The target was a tetratricopeptide repeat protein from Capnocytophaga.

Target sequence: MLRFCLLCCLIPLFVHGQSVEEIRKAYTSASTTKEHTAQFYQLMQGVSTNTPLLQAYKGAALMMYAKQSGKLRQSLKEGKALIESAIEKEPENIELRMVRLSVQEHLPKIVPYRSDIEEDRKYIHEHIAQQPQPLKKYIENYFKDK

Starting minibinder sequence: DDEDEELDKEIMRQLRFAGAIIKRLEKEIKDDEESEEEKEEYRRMIRRMEDLMRQIFKVLLNGDEGDEEALRELLKKLKEVRKEYEQ

Predicted starting complex, target first:
């Protein structure tokens, strides 16, 4: 019986794992509550931004967490820069377009970072059929909840 | 650092105040008991606050070395509009 409690202590060791699958799972619910946003931010703090995909997710985390962080200027500026730089490096990467789309759609209309929504939505719709699994289903699920 | 944190807190506070005032004014515009002259005054105040908020966010998103002075000036203007509302 006490041996089951010891197995629960091993679960935190997976938290430092930073696979794309874990990031996608966390991102799916990141905007639903302040607690989920903070958890996604913490996950991405441990992530090296050595690929455009990881840059985009870290940028999204910064922008989503900006109000909670107390570092509004740094978070918004750096977050936008990471997302835009990622797309500039891989302009045909459909997942980067989905990340930018999701960030911009959740911003209030007063915030002047919403101008790419229609372009990114169009790009995704035009190219999603050619995407391999599991990426295709992951992106389809974003639009299914809309 | 400490001065930067105080500016960030001030920006957030003023944006929240402006947002709350805008929501209140939008509710008053929907109230048929207000005259059209009063409703137009409220619309003008909303436009002034929204324009200032938009300019603030533009600086927050694109920021450079001159940002702090520009932000403080925009915050002064936003506080001025708020004081007019409170009259």
């Amino acid at each position: 019986m006490l041996r089951f409690c010891l197995l629960c202590c091993l679960i935190p060791l997976f938290v430092h794992g930073q696979s794309v699958e874990e990031i996608r799972k966390a991102y799916t619910s990141a905007s639903t509550t302040k607690e989920h946003t903070a958890q996604f931010y913490q996950l991405m703090q441990g992530v090296s931004t050595n690929t455009p995909l990881l840059q985009a997710y870290k940028g999204a985390a910064l922008m989503m967490y900006a109000k909670q962080s107390g570092k509004l200027r740094q978070s918004l500026k750096e977050g936008k820069a990471l997302i835009e730089s990622a797309i500039e490096k891989e302009p045909e990467n459909i997942e980067l377009r989905m990340v930018r789309l999701s960030v911009q759609e959740h911003l209030p209309k007063i915030v002047p970072y919403r101008s790419d929504i229609e372009e990114d939505r169009k790009y995704i719709h035009e190219h999603i059929a050619q995407q391999p699994q599991p990426l295709k289903k992951y992106i389809e699920n974003y639009f299914k909840d809309k | 650092d400490d001065e930067d944190e105080e500016l960030d807190k001030e920006i957030m506070r003023q944006l929240r105040f402006a947002g709350a005032i805008i929501k209140r004014l939008e509710k008053e515009i929907k109230d048929d008991e207000e005259s059209e002259e009063e409703k137009e005054e409220y619309r003008r105040m909303i436009r002034r606050m929204e324009d200032l908020m938009r300019q603030i966010f533009k600086v927050l998103l694109n920021g450079d070395e001159g940002d702090e002075e520009a932000l403080r000036e925009l915050l002064k203007k936003l506080k001025e509009v708020r004081k007019e509302y409170e009259q």

All structures and binding outcomes here were predicted by computation, not measured in an assay.

Round 1 made the replacement F57H in the binder's second helix, where the phenylalanine lay against target loop residues I110, V111 and P112. The modelled interaction got weaker. Histidine kept only V111, probably because its smaller, more polar ring covered this nonpolar patch less well.

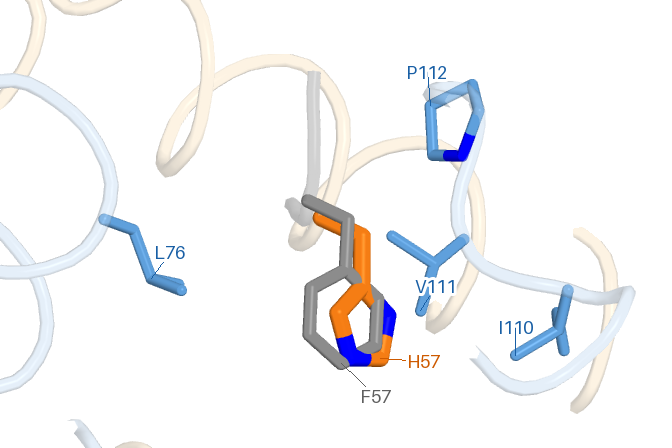
F57H, with the old side chain in gray, the new one in orange and target L76, I110, V111 and P112 in blue. These views use one predicted model apiece and draw its polar contacts as dashes; the text follows the consensus of the predictions, so the two can differ.

Round 2 tried D8H/E50M/F57L/L61M on the starting design. D8 had contacted target K71, hydrogen-bonded to the L72 backbone and formed a salt bridge with R73. E50, F57 and L61 had lined the target's I110–Y113 loop. The set was predicted to destabilize the complex greatly. The other three positions stayed on that loop, but H8 only grazed target R73, which binder D4 and L7 also released, suggesting that the damage centered there.

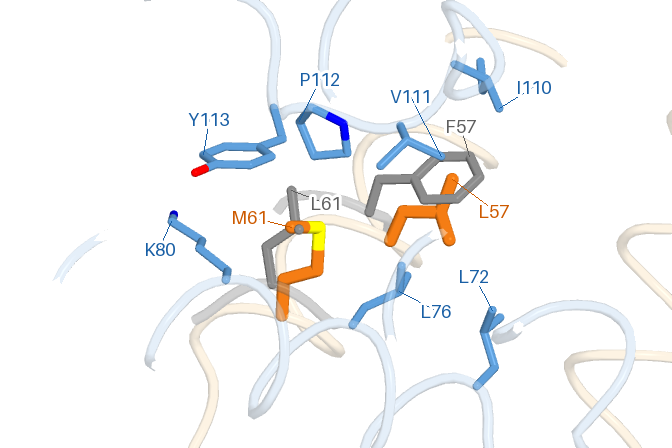
L61M and F57L beside target L76, K80 and I110–Y113.

Round 3 introduced D8F/E50A/L60F/L61M, revisiting three of those positions and adding L60, which had rested on target helix residues L72, R73 and L76. The modelled interaction became far weaker. No reliable binding arrangement emerged, so contacts could not explain the result.

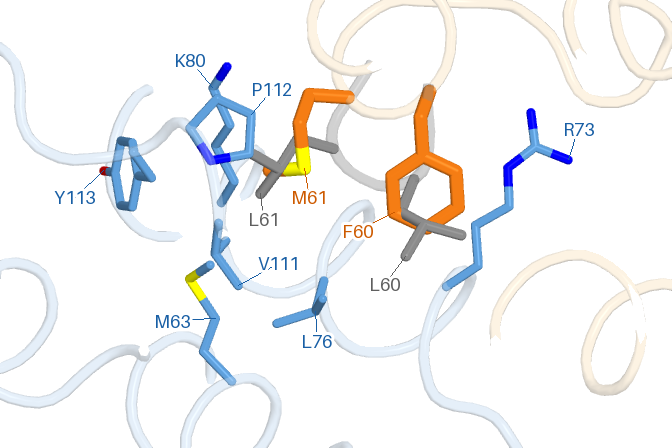
L61M and L60F near target R73, L76, K80 and P112.

Round 4 tested I11E/F57W/L61I/G63E. I11 had touched target L72 and R73, F57 and L61 the target loop, and the G63 backbone had hydrogen-bonded to target K77. A large destabilization was predicted. W57 and I61 still met the target, but both glutamates made only marginal contact, and binder D4 and L7 lost target R73. Placing a charge beside the target's nonpolar L72 may have contributed.

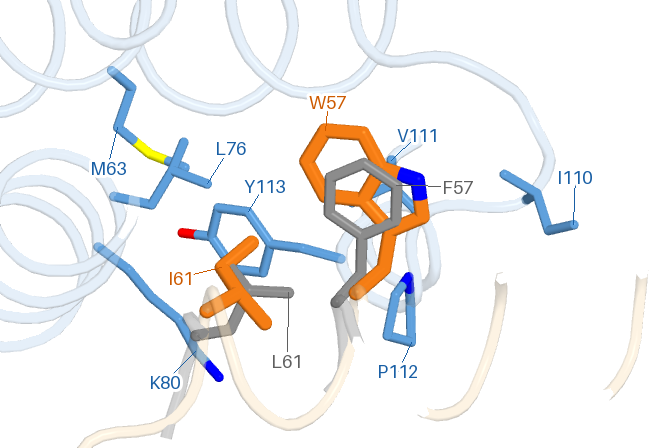
L61I and F57W with target M63, L76, K80 and I110–Y113.

Round 5 brought M12V/R16N/M45L/F57Y. M12 had leaned on target K67 and L72 and F57 on the loop, while R16 and M45 had no stable target partner. The modelled interaction got stronger, and this became the working design. V12 retained both contacts, N16 hydrogen-bonded to target K67, and Y57 added target L76 while holding the loop. L45 stayed out of contact, and binder L61 lost target Y113. The wider aromatic coverage or the removal of a positive charge near K67 could have helped, but neither was tested alone.

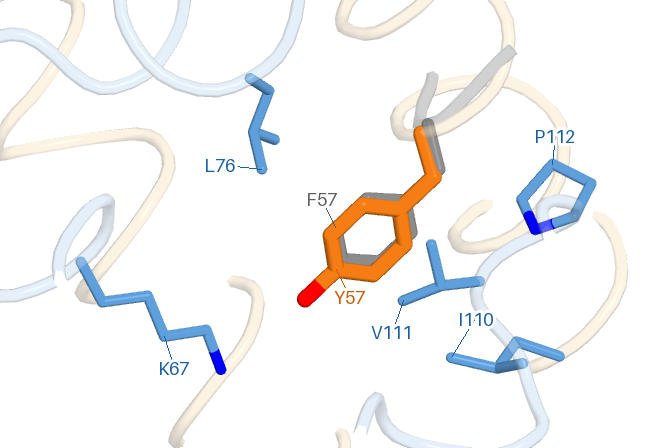
F57Y with target K67, L76, I110, V111 and P112.

Round 6 made the single replacement L60M, at the second-helix position facing target L72, R73 and L76. It was predicted to stabilize the complex and was carried forward. Methionine touched the same residues, while binder I11 settled against target R73 and binder L61 against target L76. Its flexible, unbranched chain may have let the neighboring side chains fit more closely.

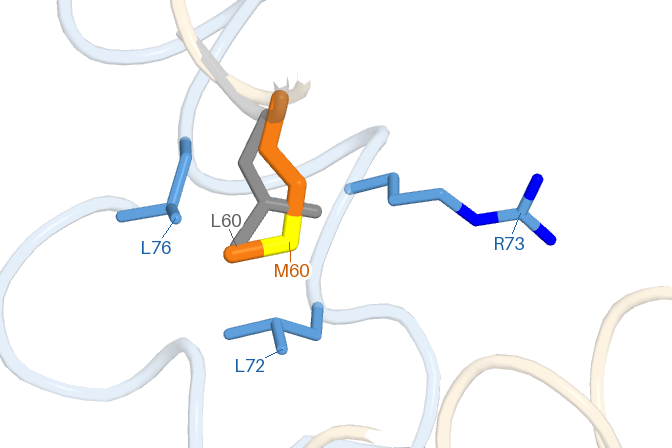
L60M against target L72, R73 and L76.

Round 7 tried K79Q in the third helix, where the lysine had no lasting contact with the target. The modelled interaction was essentially unchanged, and the replacement was not kept. Glutamine found no partner either, as expected for a position away from the interface.

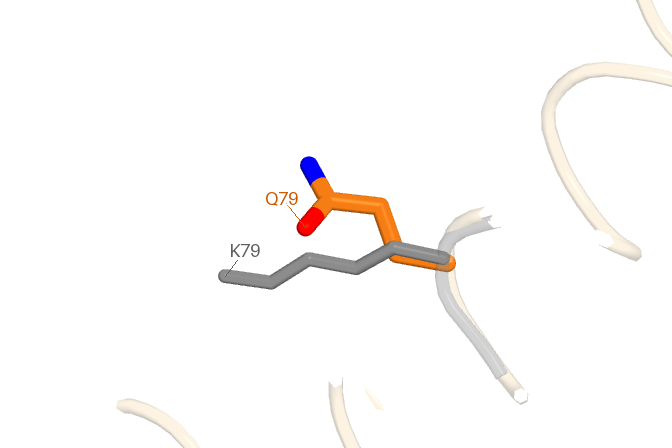
K79Q, with no target residue near enough to draw.

Round 8 combined N16W/M53Y/N62R/G63Y. N16, N62 and the G63 backbone had hydrogen-bonded to target K67, K80 and K77, respectively, and M53 had touched target I110. The complex was predicted to be much less stable. Y53 stayed on I110, but binder Y57 lost it, and all three hydrogen bonds disappeared. The target's lysines probably suited the small original residues better than bulky rings or another positive charge.

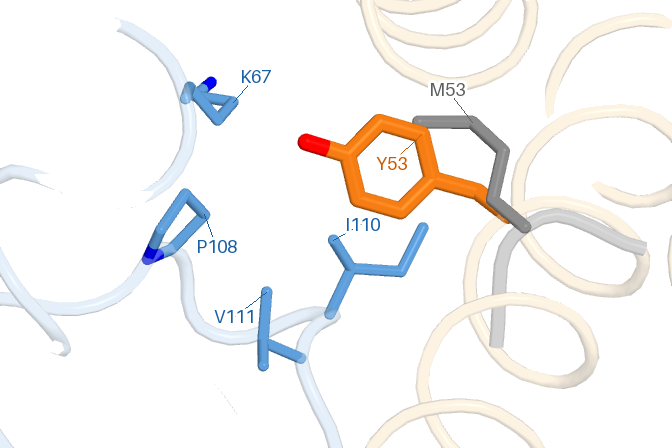
M53Y near target K67, P108, I110 and V111.

Round 9 applied L7A/D8F/E50D/M60F. L7, D8 and M60 had all met target R73, and E50 had lain on target I110. The modelled interaction weakened sharply. The binder could not be placed with confidence, leaving no contacts to interpret. Round 3 had also put phenylalanine at positions 8 and 60, which cast suspicion on that pair without isolating either.

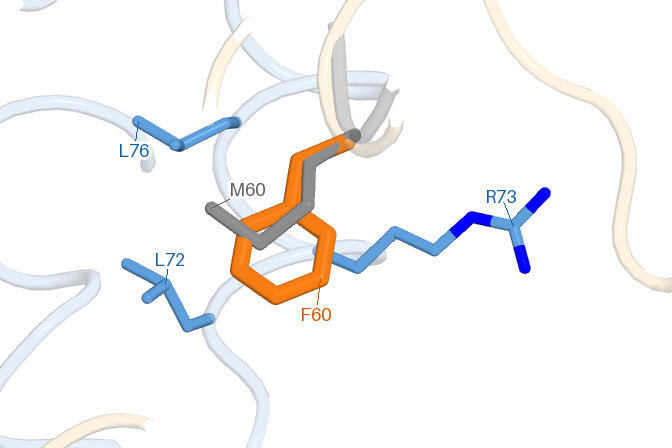
M60F beside target L72, R73 and L76.

Round 10 introduced R54Q/K58E/M60W/G63E. R54 had rested on target I110 and P112, K58 had brushed P112, and M60 and G63 had engaged the target helix. The combination was predicted to destabilize the complex severely. Although E63 formed a salt bridge with target K77, the binder shifted: Q54 nearly left the loop, W60 lacked contact with target L76, and D4 and L7 lost target R73. Tryptophan may have been too bulky for its site.

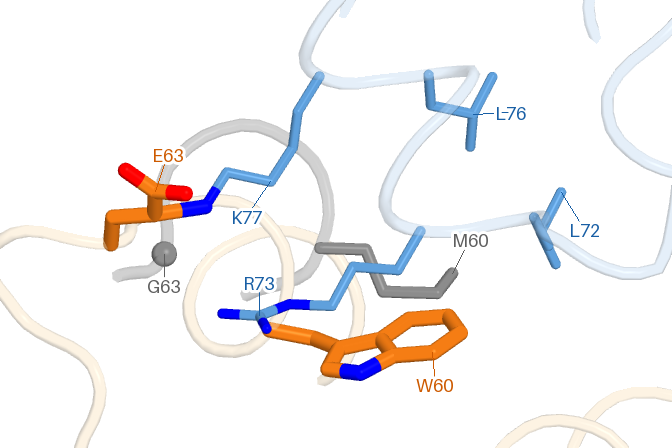
M60W and G63E with target L72, R73, L76 and K77.

Round 11 tested V59I at a second-helix position with no persistent target contact. Predicted stability stayed about level, so the working design kept valine. Isoleucine did not engage the target either, and binder L61 lost target L76 at no evident cost.

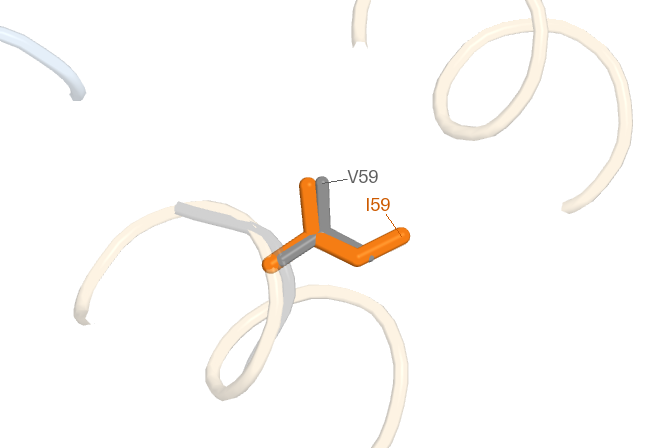
V59I, with no target residue within drawing distance.

Round 12 made R54L/M60Q/N62R/E68Y. R54 had touched the target loop and M60 the target helix, while N62 had bonded to target K80 and E68, in the third helix, had paired with target R73. The modelled interaction got much weaker. L54 preserved the loop contacts, but Q60 lost target L76 and R62 lost the K80 bond. Y68 lay against R73 without a salt bridge, and binder D4 and L7 let go of that arginine. Reduced charge pairing and nonpolar contact probably both mattered.

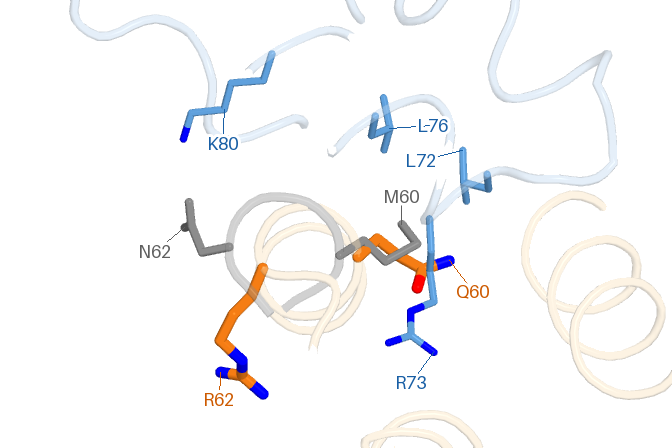
M60Q and N62R near target L72, R73, L76 and K80.

Round 13 tried D8N/K58E/N62H/D64E. D8 had held target K71–R73 and N62 target K80, while K58 and D64 had skimmed target P112 and K77, respectively. These replacements were predicted to destabilize the complex. N8 hydrogen-bonded to target R73, Q74 and the G70 backbone, and E58 leaned on target P112, but H62 scarcely reached K80 and E64 had no partner. The new bonds apparently did not make up for the lost salt bridge at position 8 and the lost K80 bond.

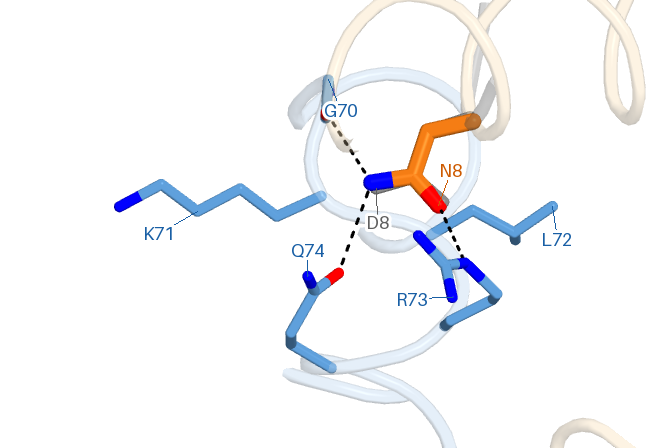
D8N among target G70, K71, L72, R73 and Q74.

Round 14 brought E5D/L7M/I11V/D64A. In the first helix, L7 had lain along target R73 and I11 along L72 and R73. E5 and D64 had only brushed target G70 and K77, respectively. The modelled interaction weakened. D5 gained a salt bridge with target K71, but M7 and V11 made only glancing contact and binder M60 lost target L76, suggesting a looser fit around the target helix.

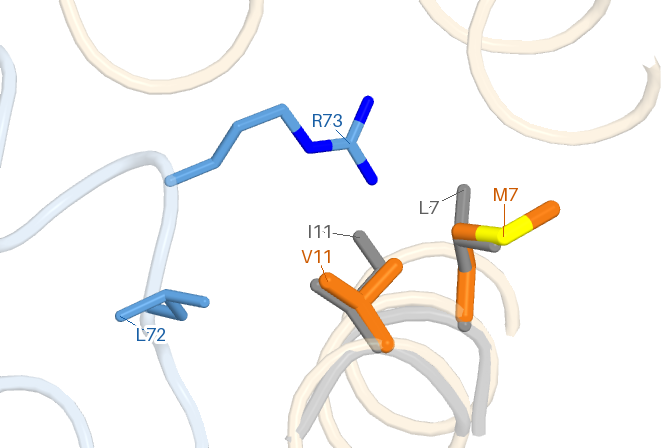
I11V and L7M beside target L72 and R73.

Round 15 combined E5D/L7A/M60Q/E68V. E5 had grazed target G70, and the other three had surrounded target R73. Predicted stability fell steeply. A7 and V68 no longer engaged the target, Q60 again missed target L76, and R73 lost its salt bridges to binder positions 4, 8 and 68. Stripping that arginine of its partners was a likely cause.

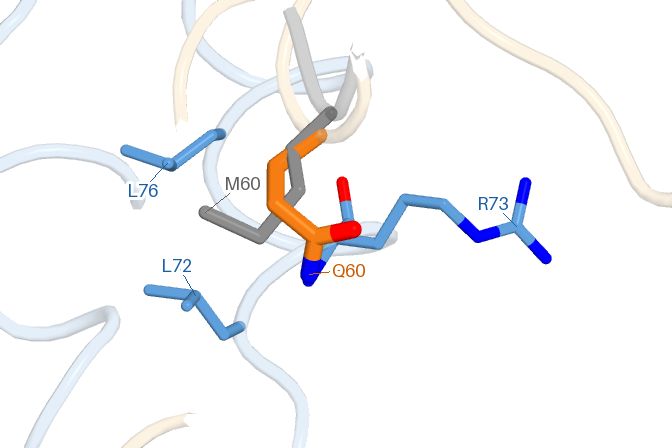
M60Q with target L72, R73 and L76.

Round 16 tested D4Q/D8E/L61D/E68D. The three original acids had paired with target R73, and L61 had rested on target L76 and P112. The modelled interaction became far weaker. E8 and D68 kept their salt bridges and D61 formed one with target K80, but Q4 disengaged, and binder L7, I11 and position 61 lost their nonpolar contacts. Charge pairing alone seemed unable to compensate.

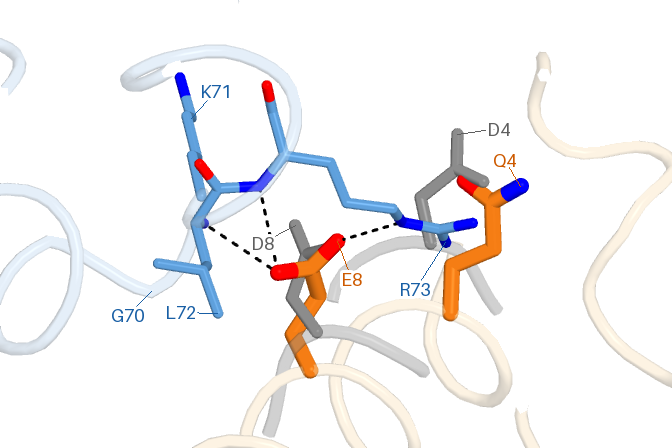
D8E and D4Q near target G70, K71, L72 and R73.

The best design overall was the working design from round 6, which carried M12V/R16N/M45L/F57Y/L60M. It was predicted to form a more stable complex than the starting design, with a confidently modelled interface.

Final sequence: DDEDEELDKEIVRQLNFAGAIIKRLEKEIKDDEESEEEKEEYRRLIRRMEDLMRQIYKVMLNGDEGDEEALRELLKKLKEVRKEYEQ

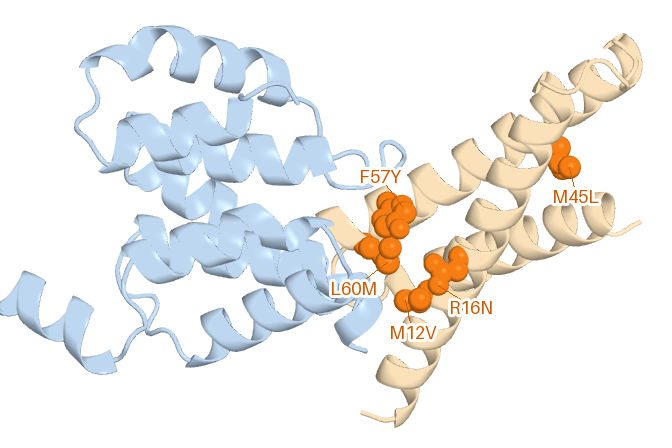
The whole final complex, with the target in pale blue, the binder in pale orange and side chains that differ from the start as orange spheres.

The predictions favored a binder that surrounded target R73 with acids at positions 4, 8 and 68, supported by nonpolar L7 and I11. Against target L72, R73 and L76, they preferred methionine to leucine at position 60, the only gain traced to a single replacement. The target's I110–P112 loop was best served by tyrosine or phenylalanine at 57 rather than histidine, flanked by binder E50, M53, R54 and L61. Asparagines at 16 and 62 and glycine at 63 supplied hydrogen bonds to the target's lysines.

The predictions disfavored removing the acids around R73, shortening positions 7 or 11, putting charge at 11 or 61, placing aromatic or polar side chains at 60, and enlarging 62 or 63. Those cautions all came from combined replacements, so the share of each remained uncertain.